# Substitutions in a minibinder against a Hydrogenivirga lipopolysaccharide assembly protein

The target is a lipopolysaccharide assembly protein from Hydrogenivirga, possibly a single domain of it.

Target sequence: MRVIPLALALYFSLVFSEPFCIKGVENDTREPYLNYALLKTVEKAVLEIGGELRCEGDAKGILIRIKNFKETPIAYTPQQRVSSYNLNLSFEVVVGDRSFSLSGVVPYSLVSGGLGDIPRRRAIDDLLDKIYLDLLQNLRR

Starting binder: QYDIEEMAREVLDIYLKYEPDVSEDDRDYIFSQIKDFIEFALRYNEEELADNFFPNNEYVRELLRELLRRAQ

The two are predicted to dock like this:
Amino acid sequence: MRVIPLALALYFSLVFSEPFCIKGVENDTREPYLNYALLKTVEKAVLEIGGELRCEGDAKGILIRIKNFKETPIAYTPQQRVSSYNLNLSFEVVVGDRSFSLSGVVPYSLVSGGLGDIPRRRAIDDLLDKIYLDLLQNLRR
Amino acid sequence: QYDIEEMAREVLDIYLKYEPDVSEDDRDYIFSQIKDFIEFALRYNEEELADNFFPNNEYVRELLRELLRRAQ
Repeated sequence: MRVIPLALALYFSLVFSEPFCIKGVENDTREPYLNYALLKTVEKAVLEIGGELRCEGDAKGILIRIKNFKETPIAYTPQQRVSSYNLNLSFEVVVGDRSFSLSGVVPYSLVSGGLGDIPRRRAIDDLLDKIYLDLLQNLRR
Repeated sequence: QYDIEEMAREVLDIYLKYEPDVSEDDRDYIFSQIKDFIEFALRYNEEELADNFFPNNEYVRELLRELLRRAQ
């Protein structure tokens, strides 16, 4: 534990941040990684707009609802195995008494016929990176 | 406290035993992702998130849970 002067800590406590509490992710899809990826992305966005994350009385609740997660084959190998997908993700963010929806599409390819775990993770991360500015703009509203 | 880079390397070493054909670029990717996950999970005391991060490999998942538990 690092020692911080009490006066300095009290000063930072008085400069303030709107409190948010991320309540969770409603995920009925077959991809559990989306829970972590969305939590991390929304945490980053809340902090970037100057918010504070804490789950106490007056905190504005955030609930994330995955609306669509779909992988559509777009290319095949000569052995008729899928070699590329279009990944569709859409989700709703409920913030306090309002909500907004975000969606995106990214293609991804399976390298040398691998299992697809890492390519799919990269695709999810890429999609969230591409819509991140929209997330910030909607959270600021 | 624990060294997050050492923790992530332990997890990566076990991951690579089950995924030996992972490219060098993908290895760097997953190593970075493991580090980011450990930082996130420790901040929120949420070892249960390991189930979301490595759903398909019980040995990697359980190592990750144990390392997170020790660091808390």

All structures and outcomes here are predictions from a structural model, plausible but never verified by measurement.

## L49R

L49R, in binder helix 3, is far inferior by the score to the starting design, our initial template. Leucine and arginine both only graze target L39, but elsewhere binder Y29 leaves target R121 and binder N52 loses its backbone hydrogen bond to target Y33. A charge beside this hydrophobic spot may unsettle how the binder sits.

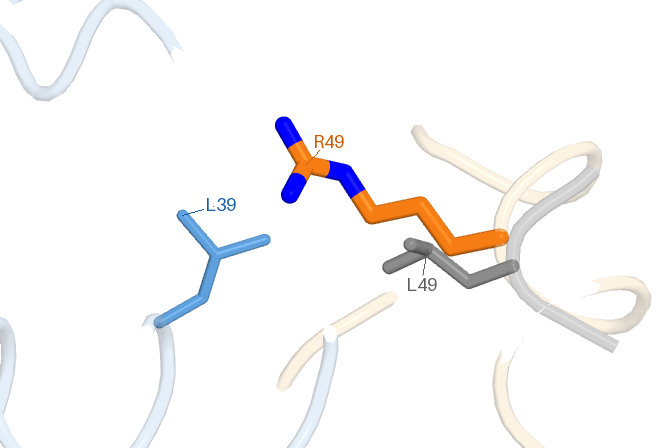
L49R beside target L39, with the old side chain gray, the new one orange and target residues blue. These views use one predicted model apiece and draw its polar contacts as dashes; the text counts only contacts that most of the models share.

## D25L

D25L, in helix 2, gives an inferior score. The aspartate hydrogen-bonds through backbone to target R122, whereas leucine merely brushes that arginine. Since the bond involves backbone, its loss may reflect a local shift, and the template stays.

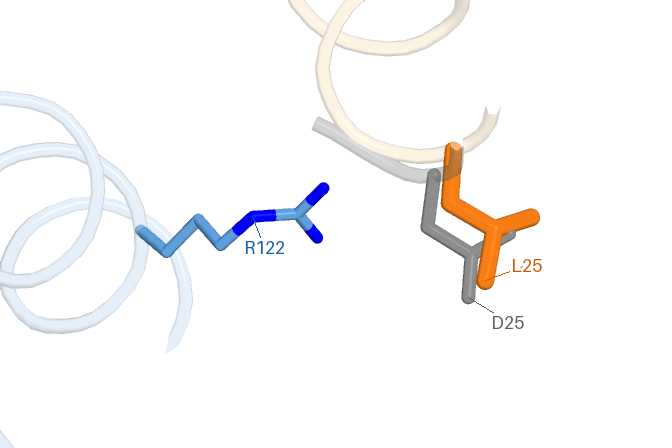
D25L with target R122.

## R43Q, L49R and F53R

Combining R43Q in helix 2 with L49R and F53R in helix 3 yields a far inferior variant that the model cannot place reliably. In the template, binder R43 forms a salt bridge with target E43, and F53 lies against target Y33 and Y36. L49R is costly even alone, so the other substitutions cannot be judged separately.

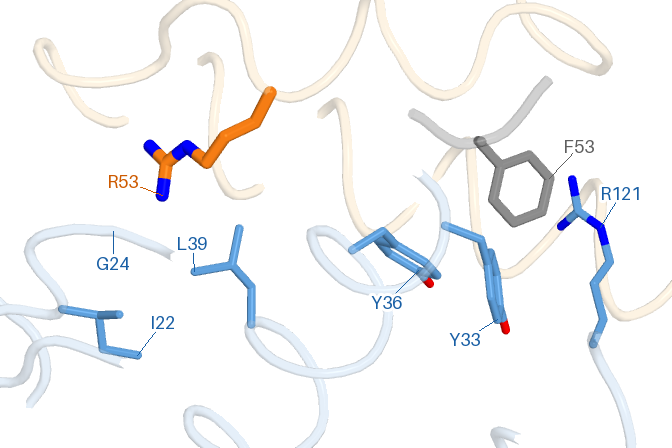
F53R laid onto the earlier design's pose, near target Y33, Y36, L39 and R121.

## D26T, F37Y and F53K

With D26T and F37Y in helix 2 and F53K in helix 3, the score is far inferior and the binding mode uncertain. Threonine cannot reproduce D26's salt bridge to target R122, tyrosine adds a hydroxyl to the ring against target Y36, and lysine removes an aromatic neighbor of that same residue. Any of these could contribute.

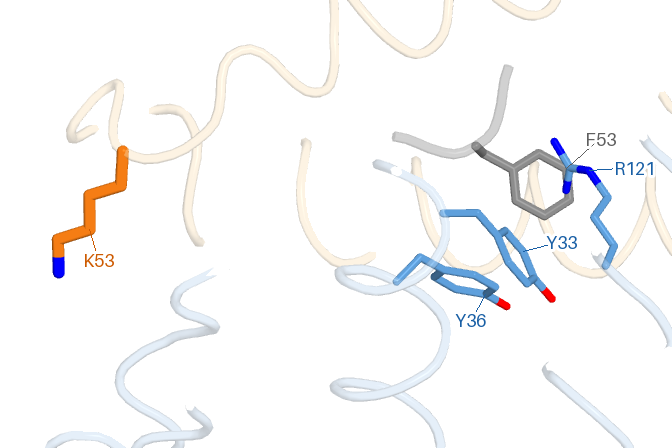
F53K laid onto the earlier design's pose, near target Y33, Y36 and R121.

## Y29I, Q33I and F53Y

Y29I and Q33I in helix 2, together with F53Y, score as far inferior, and no trustworthy complex emerges. Binder Y29 normally rests on target I118, R121 and R122 and hydrogen-bonds to D125, while Q33 bonds to target Y33. Isoleucine side chains can make neither bond, though the blame cannot be apportioned.

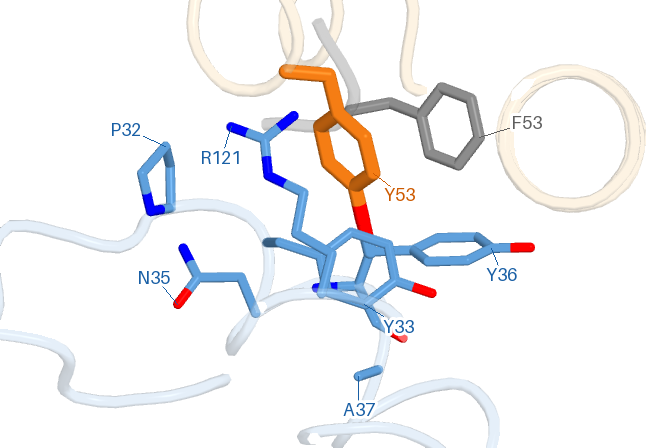
F53Y among target P32, Y33, N35, Y36 and R121.

## Q33K

Q33K, in helix 2, is superior by the score and becomes the template. Glutamine's hydrogen bond to target Y33 gives way to a salt bridge with target D125. Lysine has the reach and charge to meet that carboxylate, which probably explains the gain.

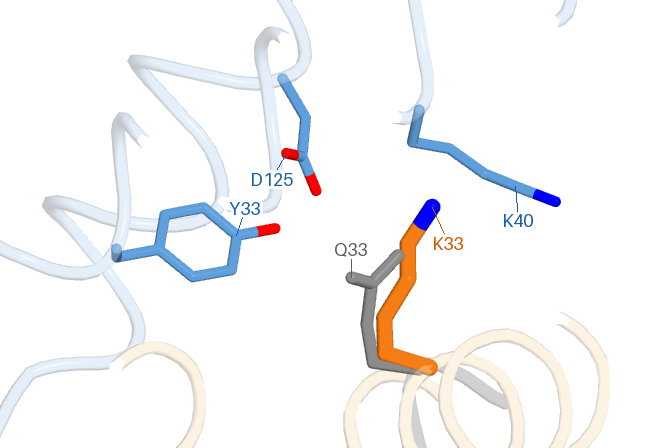
Q33K with target Y33, K40 and D125.

## F37W

For F37W, in helix 2, the score is far inferior. Phenylalanine sits against target Y36 and also hydrogen-bonds to it through backbone, but with tryptophan the model finds no dependable arrangement. The larger indole likely does not fit here.

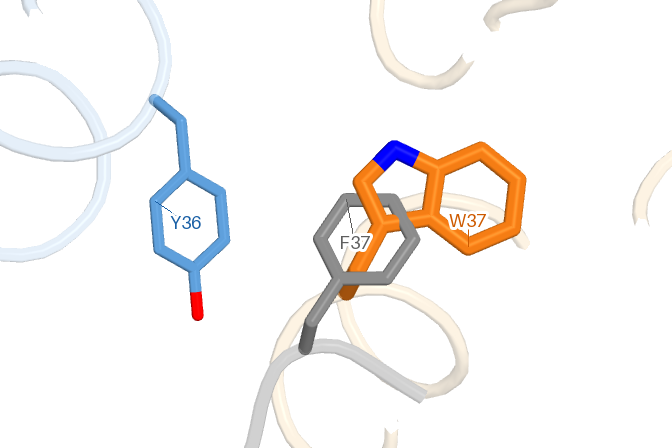
F37W beside target Y36.

## N52D

N52D, in helix 3, earns a superior score and joins K33 in the template. Aspartate keeps asparagine's backbone-to-backbone hydrogen bond with target Y33 and its packing on N35, while adding contact with P32 and a hydrogen bond to N35. A similarly shaped but stronger hydrogen-bond acceptor seems to suit the neighboring target amide.

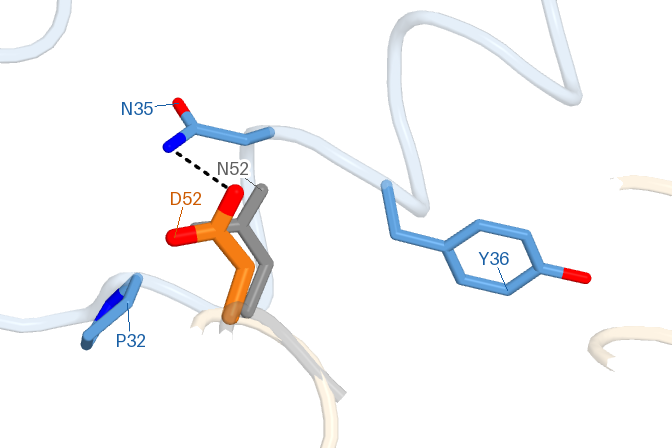
N52D with target P32, N35 and Y36.

## E10R, N45G and N56Y

E10R in helix 1, with the loop substitutions N45G and N56Y, proves far inferior by the score and leaves the binder's placement unresolved. None of the original residues touches the target consistently, so contacts do not explain the result.

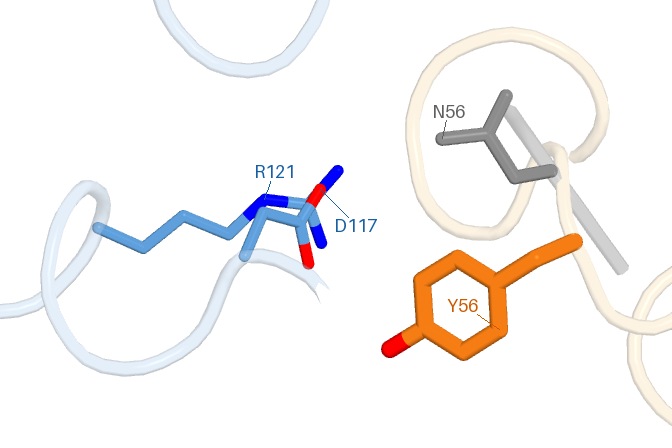
N56Y near target D117 and R121.

## Y44A

Y44A, in helix 2, is inferior to the template by the score. Tyrosine hydrogen-bonds to target E43 and lies against both E43 and L53, while alanine makes no lasting contact. Binder L49 also slips off target L39, and a new salt bridge from binder D36 to target K40 evidently does not compensate.

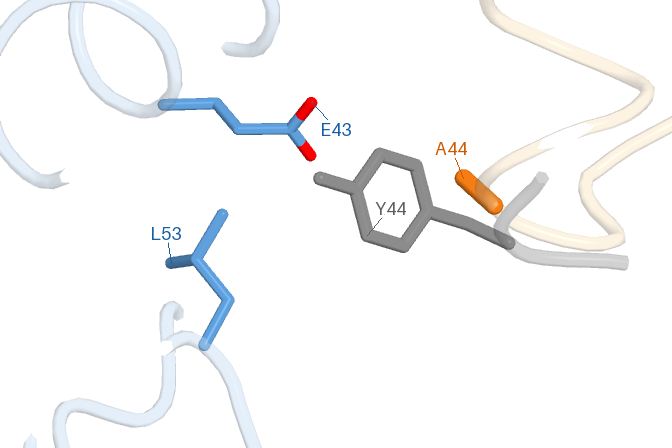
Y44A with target E43 and L53.

## E46M, E47P and N56Y

E46M and N56Y in loops, plus E47P in helix 3, produce a superior score, and all are carried forward. The original residues have no persistent target contacts. Now Y56 hydrogen-bonds to target E31 and the backbone of R30, M46 grazes target L39, and P47 stays clear. Binder Y15 and I30 gain packing on target I118 and R121, respectively, while F37 loses its backbone bond to target Y36.

Tyrosine's longer reach is an attractive explanation, but N56Y also appears in the preceding, far inferior triple variant, so the credit belongs to the combination.

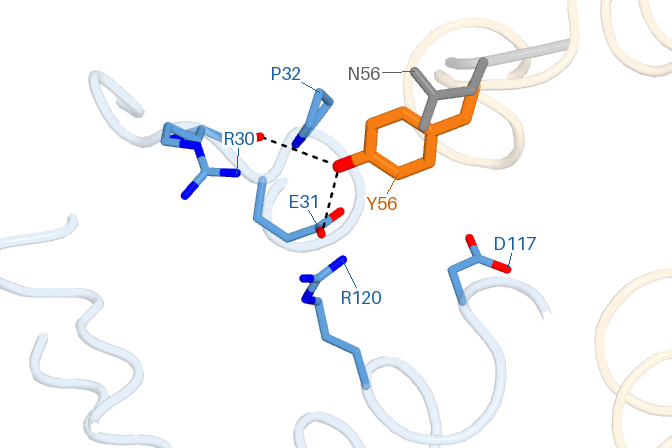
N56Y with target R30, E31, P32, D117 and R120.

## D52I

The score ranks D52I, in helix 3, far inferior, with no convincing docked structure. Isoleucine cannot replace aspartate's side-chain hydrogen bonding beside target N35, and its branched shape may disturb the backbone pairing with target Y33.

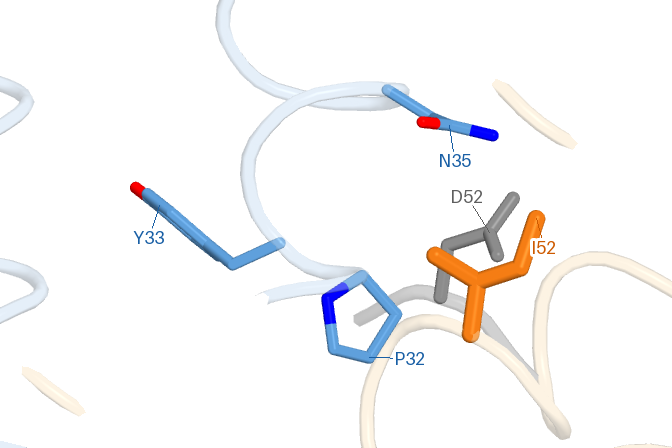
D52I near target P32, Y33 and N35.

## F53L

F53L, also in helix 3, comes out inferior by the score. Leucine preserves the packing on target Y33 and Y36 and the backbone bond to R121, and binder F37 regains its bond to target Y36. However, binder Y15 and I30 lose their packing, and D52 loses its backbone pairing with target Y33. The full ring may hold the surrounding interface in register.

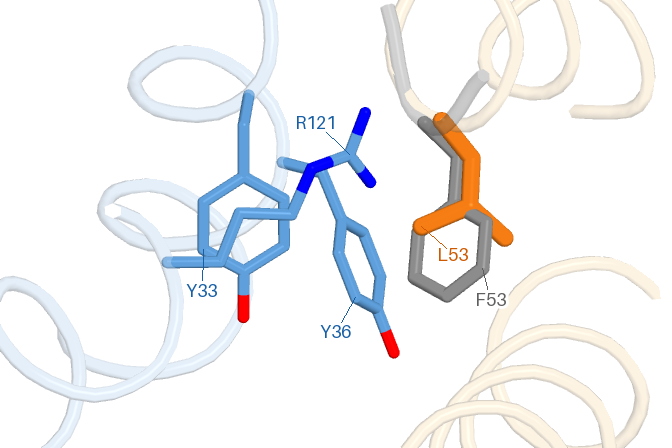
F53L with target Y33, Y36 and R121.

## D25P, F40T and D52F

D25P and F40T in helix 2, combined with D52F, make a variant far inferior by the score. Proline retains the backbone bond to target R122. Threonine touches and hydrogen-bonds to target K40 but gives up F40's contacts with Y36, L39 and E43. F52 still lies on target P32 and N35, without the bonds to Y33 and N35. These losses probably outweigh new packing of binder E19 and V22 on target L115 and I118.

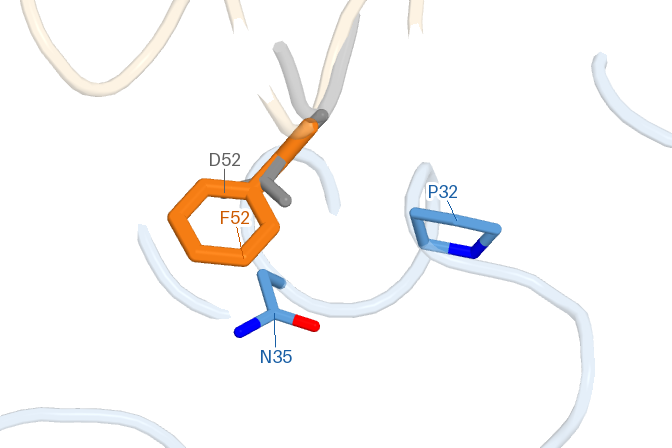
D52F with target P32 and N35.

## V22I, D26M and M46Y

The loop substitutions V22I and M46Y, with D26M in helix 2, score far inferior and leave the complex ill-defined. In the template, V22 only skims target L115 and I118, and M46 skims L39, whereas D26 rests on I118 and pairs with R122. Losing that salt bridge is a plausible cause, though no variant isolates it.

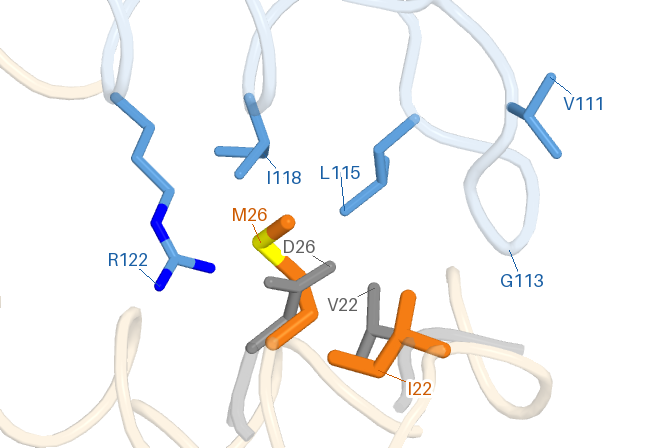
D26M and V22I near target V111, L115, I118 and R122.

## D36L

D36L, in helix 2, is about equivalent by the score, so the template keeps aspartate. Either side chain makes only glancing contact with target Y36, suggesting that the position contributes little.

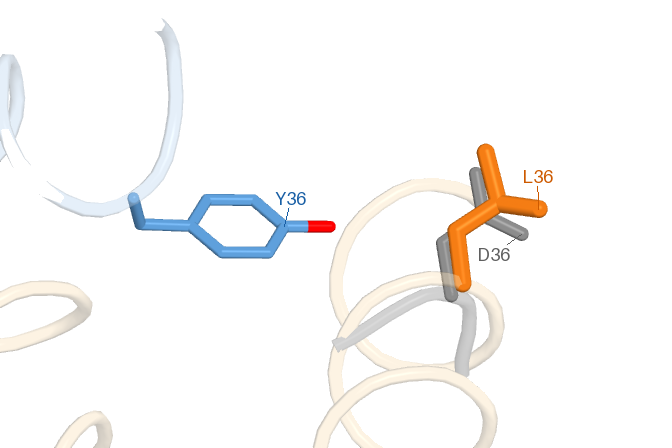
D36L beside target Y36.

## Y29Q, K33N and P55W

Y29Q and K33N in helix 2, with P55W in a loop, return a far inferior score and no reliable model of the complex. They remove the ring lying on target I118, R121 and R122, the salt bridge to D125, and the compact proline against P32. Their separate costs are unknown.

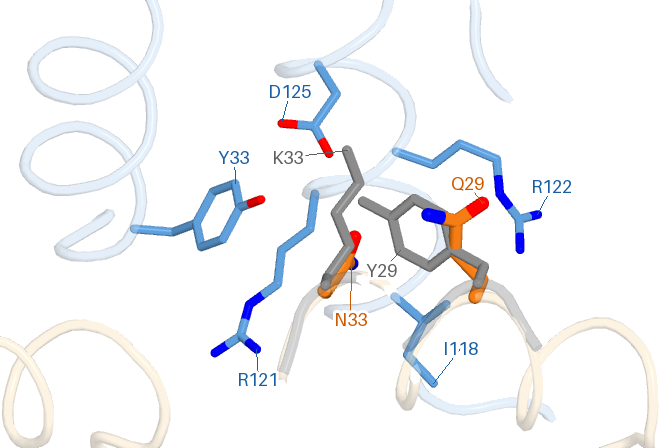
Y29Q and K33N with target Y33, I118, R121, R122 and D125.

## The final template

The best design carries Q33K, E46M, E47P, N52D and N56Y. It is far superior to the start by the score, and its interface is predicted with confidence.

Final binder: QYDIEEMAREVLDIYLKYEPDVSEDDRDYIFSKIKDFIEFALRYNMPELADDFFPYNEYVRELLRELLRRAQ

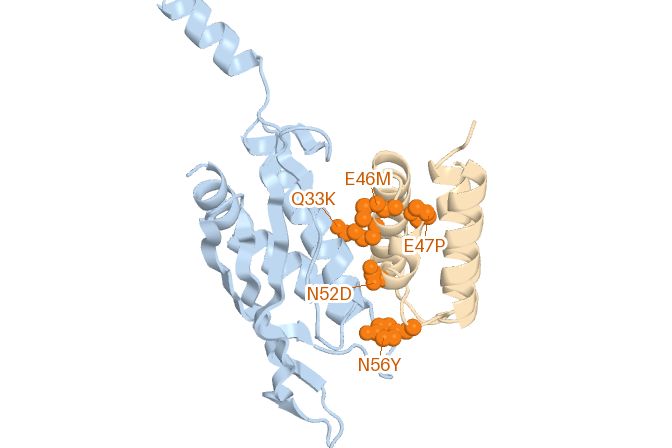
The final complex, with the target pale blue, the binder pale orange and side chains that differ from the start as orange spheres.

## What this target wants

The predictions favor an aromatic center with well-matched polar groups around it. Phenylalanines at binder positions 37 and 53 flank target Y36, with F53 also meeting Y33, and size matters: tryptophan at 37 and leucine at 53 are both disfavored. Binder F40 spans target Y36, L39, K40 and E43, while Y29 covers I118, R121 and R122, although neither is tested alone.

Around this center, the model favors lysine at binder position 33 for target D125, aspartate at 52 for N35, tyrosine at 44 for E43 and L53, and aspartate over leucine at 25 near R122. Binder D26 and R43 supply salt bridges to target R122 and E43, and Y56 reaches the target loop at R30 and E31, but their value is inferred only from contacts and combined substitutions.

For predicted binding, avoid arginine at binder position 49, bulky hydrophobic residues at 52, truncation of Y44, and changes that disturb the backbone pairing between binder residue 52 and target Y33.